Side-chain replacements in a minibinder against a Roseobacteraceae regulator

The target was a putative transcriptional regulator from Roseobacteraceae, with a sequence that may represent one domain of the protein: MMDVKVTLEQFLQLAHRRCQRSWAELSAGLRLSHNEFEYLRAIRDQEDKTTDKDNHGQHLQDVVNDLGVRKSSASAMVLKLEDRGLVARFPCRYDARAQHIILTEAGQALLASGERVYEAVARELASELPGSIARAFDQK

The starting design was an 84-residue minibinder: MTEEEREEIRERHERGLRELERLFRRHDREGRLDEFERAIYGLSDGGFAARRRARTEEDRAYARMLLLLYIAASKLIARARARA

Predicted structure:
Amino acid sequence: MMDVKVTLEQFLQLAHRRCQRSWAELSAGLRLSHNEFEYLRAIRDQEDKTTDKDNHGQHLQDVVNDLGVRKSSASAMVLKLEDRGLVARFPCRYDARAQHIILTEAGQALLASGERVYEAVARELASELPGSIARAFDQK
Amino acid sequence: MTEEEREEIRERHERGLRELERLFRRHDREGRLDEFERAIYGLSDGGFAARRRARTEEDRAYARMLLLLYIAASKLIARARARA
């Protein structure tokens, strides 16, 4: 057995660099930055979690919490995505100061295209990892 | 989700938008926007309920359609009230 020791820090650096470079190359023509993709995915993930009986979720703060970003940055991005017709907002009936955020059909379609790009990025990363490490991800 | 399922949902969404606009115009002309607003709450409640029960990609797309219809109808109401 030969397993190259890969520290968590080395893995983090490799993944980060591959994501940045490979995303730029593989997403050509989509008009979707990696950061925008992260927001669309986070919004879709919040939609999937809105199985709570009280309809909590799908608010700006949930996106902020999921992504670990500043609220002002999230607010600006959501507005930009809304202006692009990729997301839509509407008032929460149970808290008039909150708004629900969902993907439009255009947003869902663009997210799906971005997910295919992200899968390709992940495959490129896996090809650069020691086999023992790459196998840990095949089931997930 | 098949292309046939996706197309069916798109067609239902388009029909729903046209029907909501027709109902909106009628209620607006008759001074009954409050009644229209209450009637469309069913789209929001139905959309979230459909989301909670969703088991397939098609189910989730249907739930999203209901919420998008609610949003479109809400915008019609907001624009009309801004003109008043």

All structures and binding outcomes described here were computational predictions, and none came from an assay.

The first variant changed binder isoleucine 40 to threonine, at a position in helix 2 with no stable contact with the target. The prediction classed it as affinity-neutral. Threonine also stayed clear of the target, which probably explained the tolerance, and the starting design remained the running best.

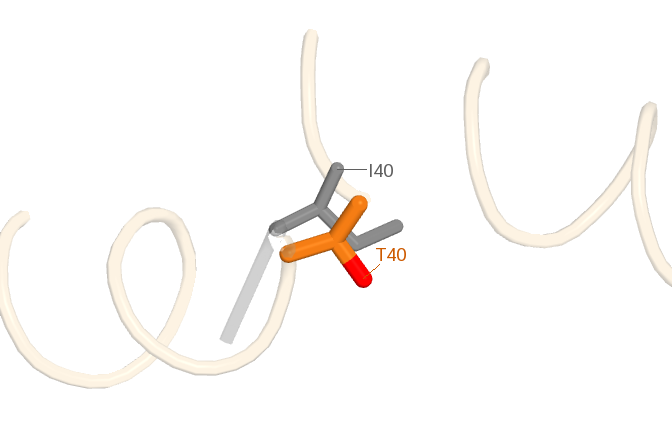
Isoleucine 40 to threonine, with the old side chain gray and the new one orange; target residues, blue in close-ups, were too distant to be drawn here. The close-ups each come from a single predicted structure, whose polar contacts are dashed; a bond that most other predictions lack is treated as absent in the text.

In helix 3, leucine 68 to alanine shortened a side chain that lay against target Ile102 and Thr104. Modelling indicated essentially unaltered binding, and the replacement was not kept. Alanine reached neither residue, binder Phe48 shifted toward target His56 and Gly57, and binder Arg52 and Arg64 lost a hydrogen bond and a salt bridge, respectively. The contacts did not explain why these losses cost so little.

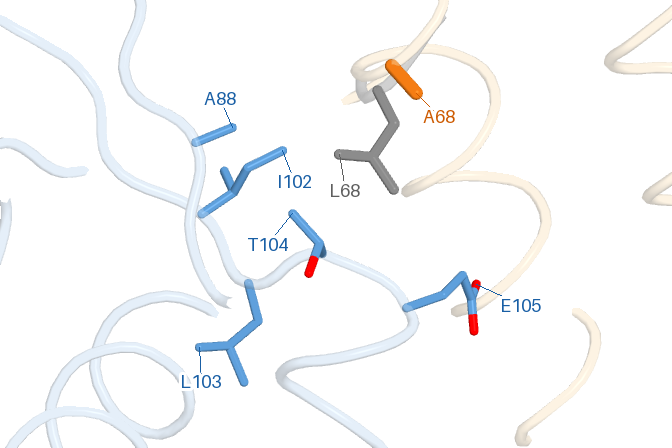
Leucine 68 to alanine, with target Ala88, Ile102 and Thr104.

Arginine 52 to glutamine altered a helix 2 residue that touched target Thr51 and Asp52 and hydrogen-bonded to Asn55. The predicted outcome for engagement of the target was no appreciable change, and arginine stayed. Glutamine only grazed Asn55, suggesting that the original contacts with this loop contributed little net benefit.

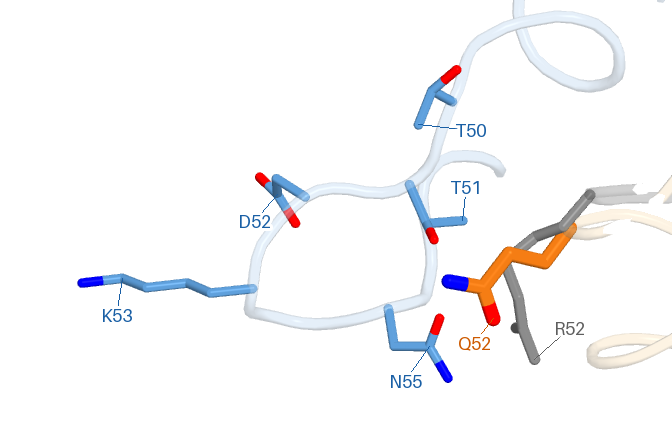
Arginine 52 to glutamine, with target Thr51, Asp52 and Asn55.

Phenylalanine 48 to serine removed a helix 2 ring that rested against target Asn55, Phe90 and His100. The computed verdict was reduced binding, and the variant was set aside. It could not be placed reliably on the target; serine was probably too small to fill the space among these residues.

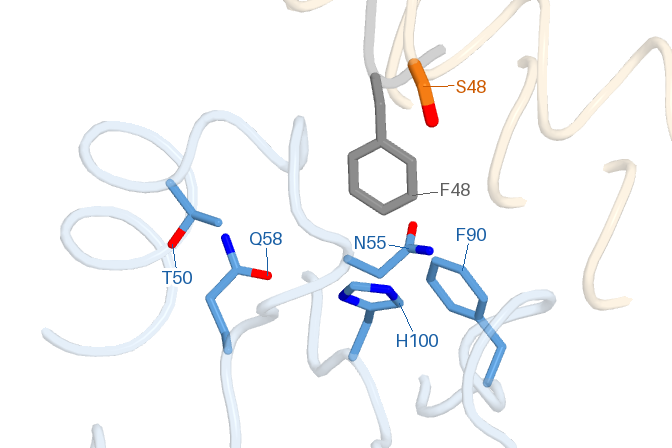
Phenylalanine 48 to serine, with target Asn55, Phe90 and His100.

Aspartate 59 to glutamate lengthened a helix 3 side chain that had no lasting partner on the target. With this replacement, recognition was expected to continue much as before, and it was not adopted. Glutamate preserved the charge and likewise found no partner, while binder Arg51 lost its hydrogen bond to the backbone of target Glu47 at no evident cost.

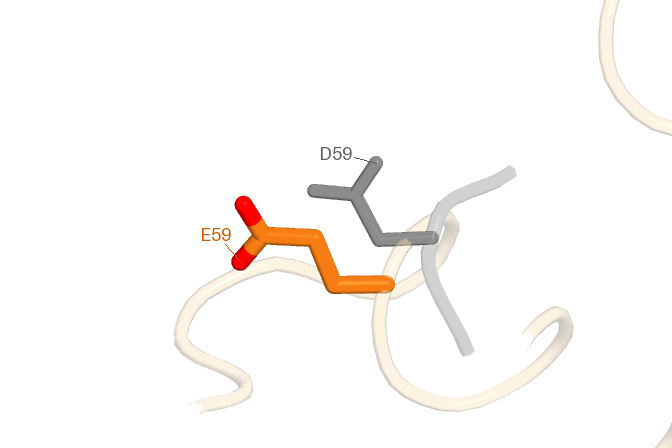
Aspartate 59 to glutamate, with no target residue near enough to draw.

Arginine 51 to phenylalanine replaced a helix 2 residue that lay against target Glu47, forming a salt bridge with it and a hydrogen bond to its backbone. The variant was predicted to be affinity-enhancing and became the running best. The ring rested on target Glu47 and Thr50, and binder Leu67 gained contact with target Phe90. Covering the nonpolar parts of these side chains may have been worth more than an ion pair, which must compete with water.

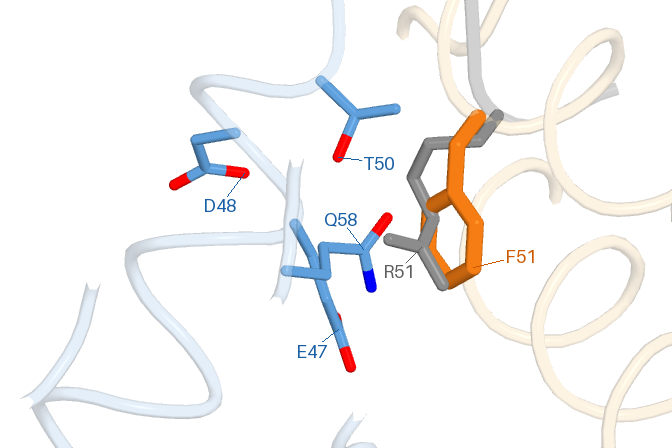
Arginine 51 to phenylalanine, with target Glu47, Asp48 and Thr50.

With Phe51 carried forward, arginine 64 to histidine changed a helix 3 residue that formed a salt bridge with target Glu47 and touched Leu103 and Gln108. Modelling indicated severely impaired binding, and arginine was retained. No dependable binding geometry emerged. Histidine, shorter and mostly uncharged, presumably could not maintain the salt bridge.

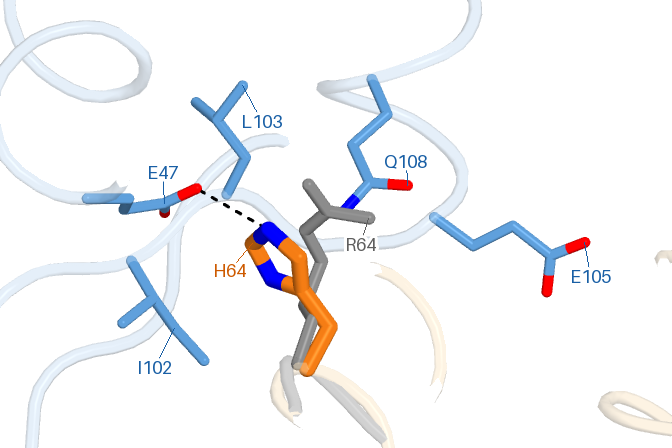
Arginine 64 to histidine, with target Glu47, Leu103 and Gln108.

Leucine 67 to tyrosine enlarged a helix 3 side chain seated against target Phe90 and Ile102. The predicted outcome for engagement was a large loss, so leucine stayed. The arrangement of the complex was uncertain, but a bulky ring with a hydroxyl group may have fitted this hydrophobic patch poorly.

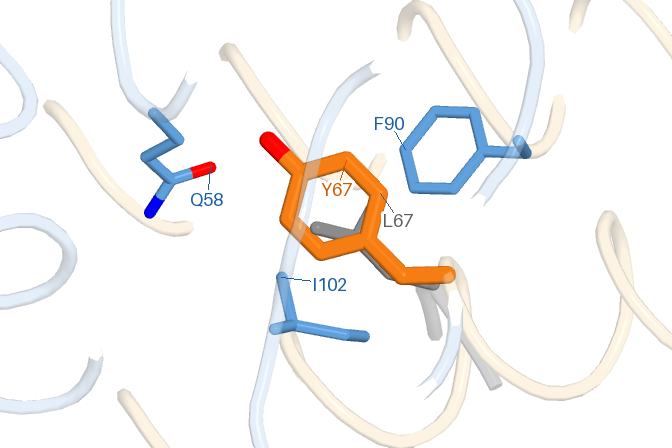
Leucine 67 to tyrosine, with target Gln58, Phe90 and Ile102.

Arginine 64 to methionine placed a long, neutral side chain where the binder had paired with target Glu47 and met Leu103 and Gln108. The computed verdict was greatly reduced binding, and the running best stood. Although no trustworthy placement was obtained, the result suggested that a flexible chain could not substitute for the positive charge.

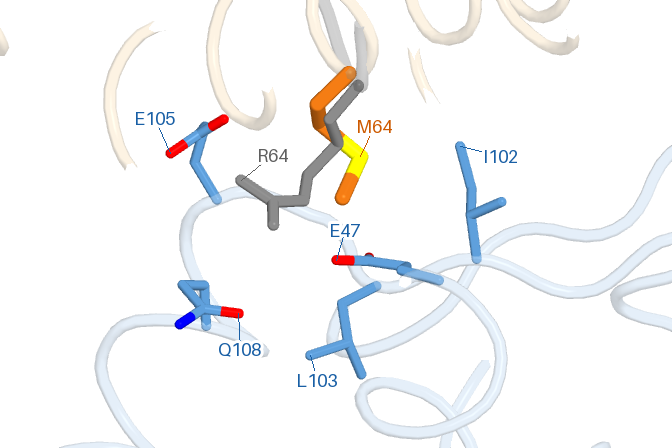
Arginine 64 to methionine, superimposed on the earlier design's pose, with target Glu47, Leu103 and Gln108.

Tyrosine 70 to tryptophan exchanged one aromatic residue for another where helix 3 touched target Phe90. Recognition was expected to deteriorate sharply with this replacement, and it was discarded. The variant had no well-defined position on the target, possibly because the larger double ring could not be accommodated beside Phe90.

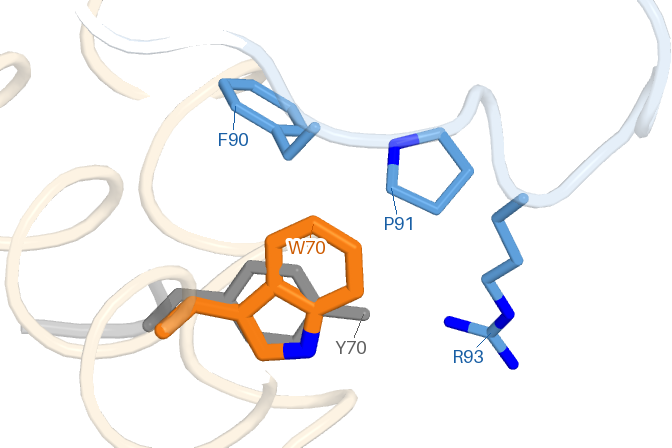
Tyrosine 70 to tryptophan, with target Phe90, Pro91 and Arg93.

Isoleucine 40 to valine trimmed a binder residue that lay outside the interface. The prediction was affinity-neutral, and isoleucine was kept. Valine made no persistent contact either, although binder Phe48 and Arg52 gained interactions with target Thr51 and binder Phe51 left target Thr50. As with threonine, the identity of this side chain seemed to matter little.

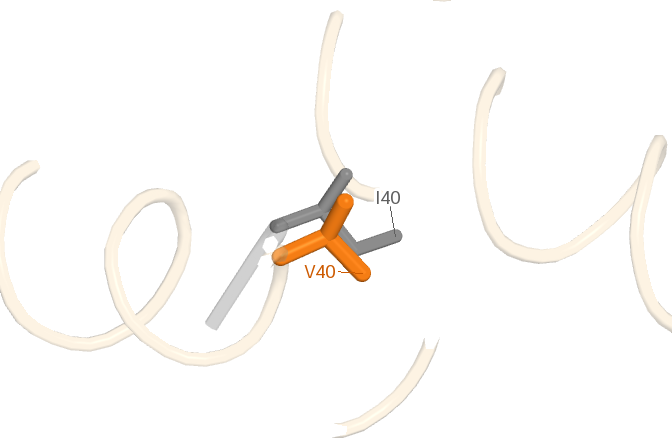
Isoleucine 40 to valine, with no target residue within drawing distance.

Phenylalanine 51 to leucine put an aliphatic group in place of the ring lying on target Glu47 and Thr50. Modelled binding was impaired, and phenylalanine remained. New contacts could not be assigned with confidence. Hydrophobicity alone appeared insufficient here, and the broad face of the ring was the likelier advantage.

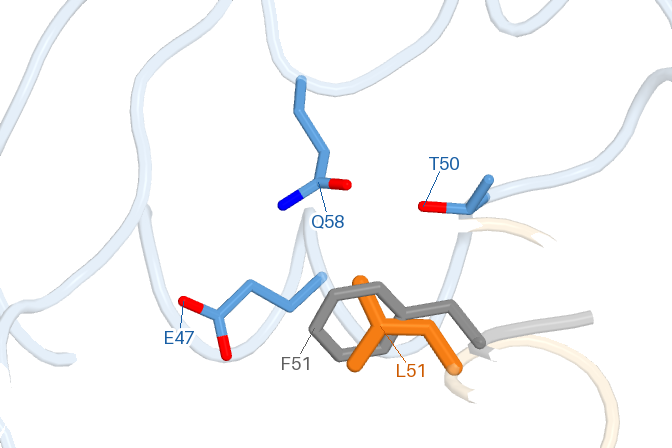
Phenylalanine 51 to leucine, with target Glu47, Thr50 and Gln58.

Isoleucine 71 to serine introduced a small polar residue where helix 3 met target Ala88, Phe90 and Ile102. The predicted outcome for engagement was an improvement, making this the running best. Serine kept contact with Phe90 and hydrogen-bonded to the backbone of target Arg89. Binder Lys75 gained a salt bridge with target Glu82, and binder Arg52 a hydrogen bond to target Thr51, while contacts with target Thr50 and Gln108 lapsed. The hydroxyl probably satisfied an exposed backbone group on the strand, and the smaller side chain may have let the helix settle differently.

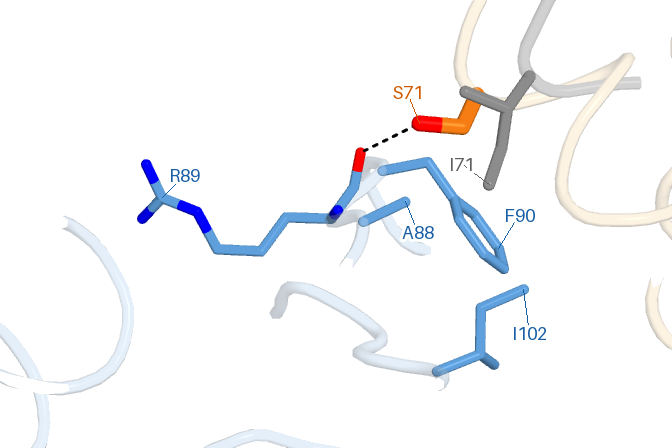
Isoleucine 71 to serine, with target Ala88, Arg89, Phe90 and Ile102.

In the design carrying Phe51 and Ser71, phenylalanine 48 to glutamine replaced the ring touching target Asn55, Gln58, Phe90 and His100. The computed verdict was essentially unchanged binding, and phenylalanine stayed. Glutamine merely brushed Asn55 and Phe90, and binder Arg52 lost hydrogen bonds, but binder Tyr70 and Ser74 reached target Pro91. The ring thus seemed dispensable here; glutamine's length or the altered background might have explained the contrast with serine.

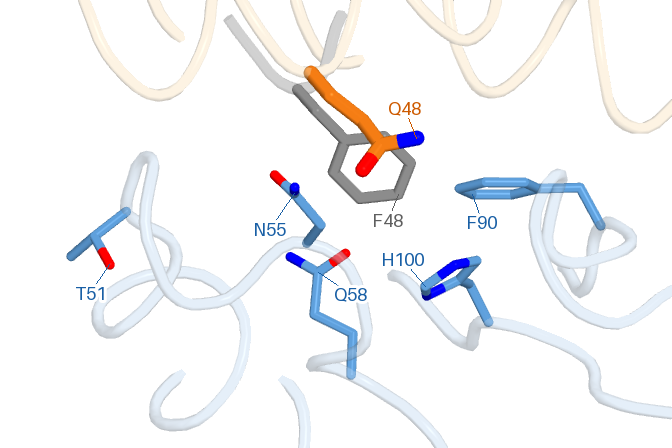
Phenylalanine 48 to glutamine, with target Asn55, Gln58, Phe90 and His100.

Arginine 60 to proline changed a helix 3 residue that formed a salt bridge with target Asp48. With proline in place, recognition was expected to deteriorate, and the variant was dropped. Proline had no stable contact, and interactions with target Asn55 and Thr51 were lost elsewhere. The missing charge, distortion of the helix or both could have been responsible.

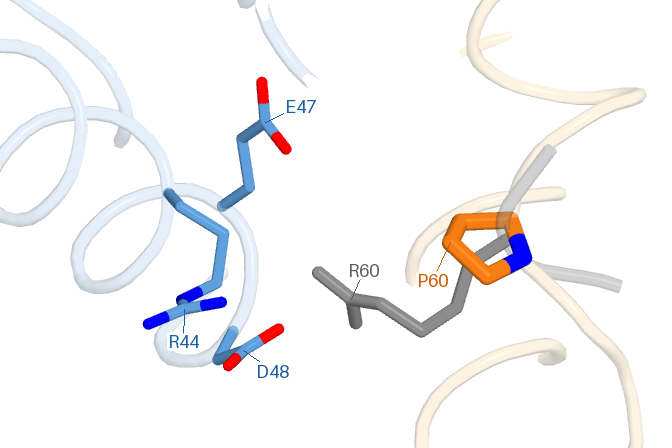
Arginine 60 to proline, with target Arg44, Glu47 and Asp48.

Arginine 64 to methionine was then made in the Ser71 background, where the arginine paired with target Glu47 and touched Leu103. It was predicted to be strongly affinity-reducing and was not kept. Methionine lay against target Ile102 with no salt bridge, supporting the inference that nonpolar contact could not replace the charge at this position.

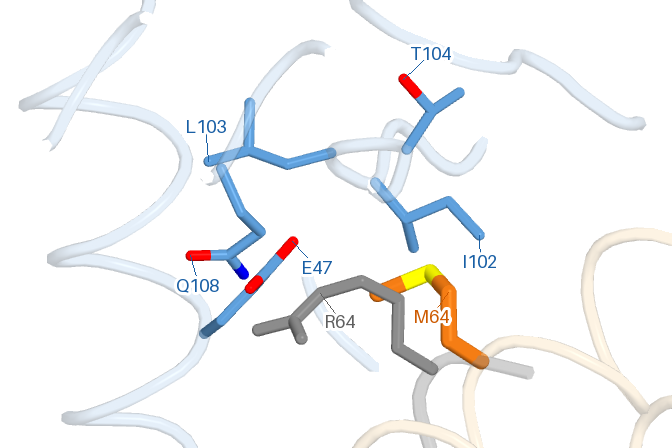
Arginine 64 to methionine, with target Glu47, Ile102 and Leu103.

Tyrosine 70 to leucine put a smaller side chain in place of the ring adjoining target Phe90. Modelling indicated impaired binding, so tyrosine was retained. Leucine still touched Phe90, but binder Phe51 and Arg52 parted from target Glu47 and Thr51, respectively, despite added contacts with target Pro91 and Gln108. Together with the tryptophan result, this suggested a preference for a single aromatic ring.

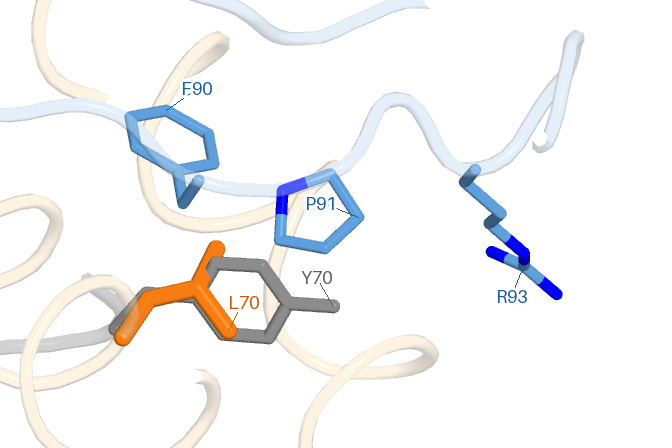
Tyrosine 70 to leucine, with target Phe90, Pro91 and Arg93.

Glycine 42 to proline altered a helix 2 position with no sustained contact with the target. The predicted outcome for engagement was an improvement, and the variant became the running best. Proline did not engage the target either, so the contacts offered no explanation. Its restricted backbone might have favored a suitable local shape, although proline often disrupts helices.

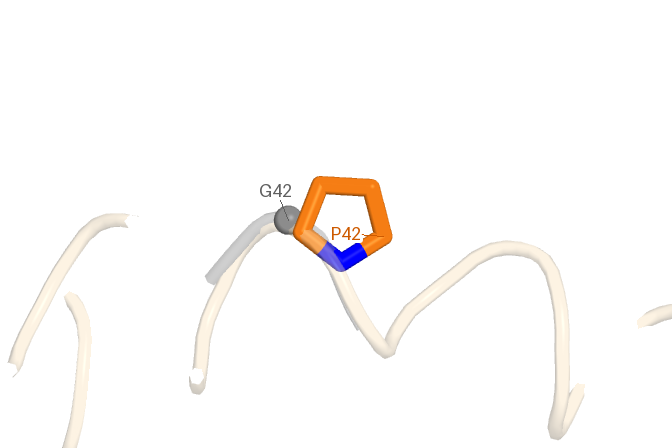
Glycine 42 to proline, with no target residue close enough to show.

With Pro42 carried forward, tyrosine 41 to glutamine replaced the neighboring ring, which lay against target Arg93. The computed verdict was reduced binding, and tyrosine stayed. Glutamine still touched Arg93, while binder Arg52 gained contact with target Thr50 and binder Phe48 left target Gln58. An amide cannot offer arginine the cation–π interaction available from a ring, which may have accounted for the loss.

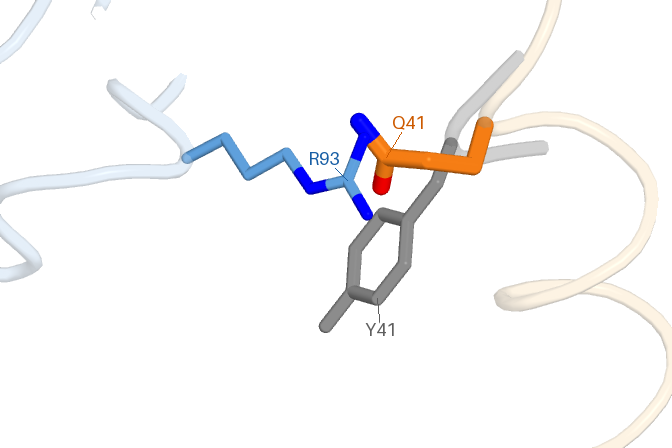
Tyrosine 41 to glutamine, with target Arg93.

The best design overall combined arginine 51 to phenylalanine, isoleucine 71 to serine and glycine 42 to proline. It was predicted to bind far better than the starting design, and its interface was modelled with confidence.

Its sequence was: MTEEEREEIRERHERGLRELERLFRRHDREGRLDEFERAIYPLSDGGFAAFRRARTEEDRAYARMLLLLYSAASKLIARARARA

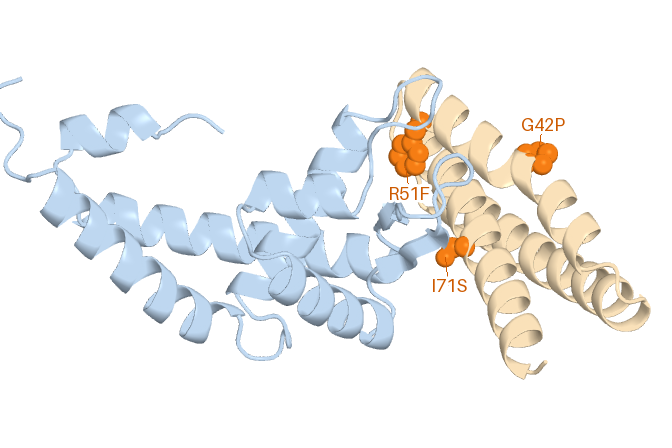
The final complex, with the target pale blue, the binder pale orange and the side chains that differed from the start as orange spheres.

Taken together, the predictions favored a binder that covered target Phe90 and Ile102 with closely sized side chains, namely leucine at binder position 67 and tyrosine at 70, while a small hydroxyl at 71 reached the target backbone. At target Glu47 they favored a positive charge from binder Arg64 and an aromatic face from Phe51. Binder Arg60 suited target Asp48, and binder Tyr41 suited target Arg93. Proline was preferred to glycine at binder position 42, for unclear reasons. Further salt bridges joined binder Arg10, Asp45 and Lys75 to target Glu105, Arg93 and Glu82, respectively, but no variant isolated their contributions.

The predictions weighed most heavily against removing the charge at binder position 64 or enlarging the side chains at 67 and 70. They also disfavored leucine at 51 or 70, glutamine at 41, serine at 48 and proline at 60. The replacements tried at 40, 52, 59 and 68 were tolerated, as was glutamine at 48, so contact with the target did not in itself make a side chain essential to predicted binding.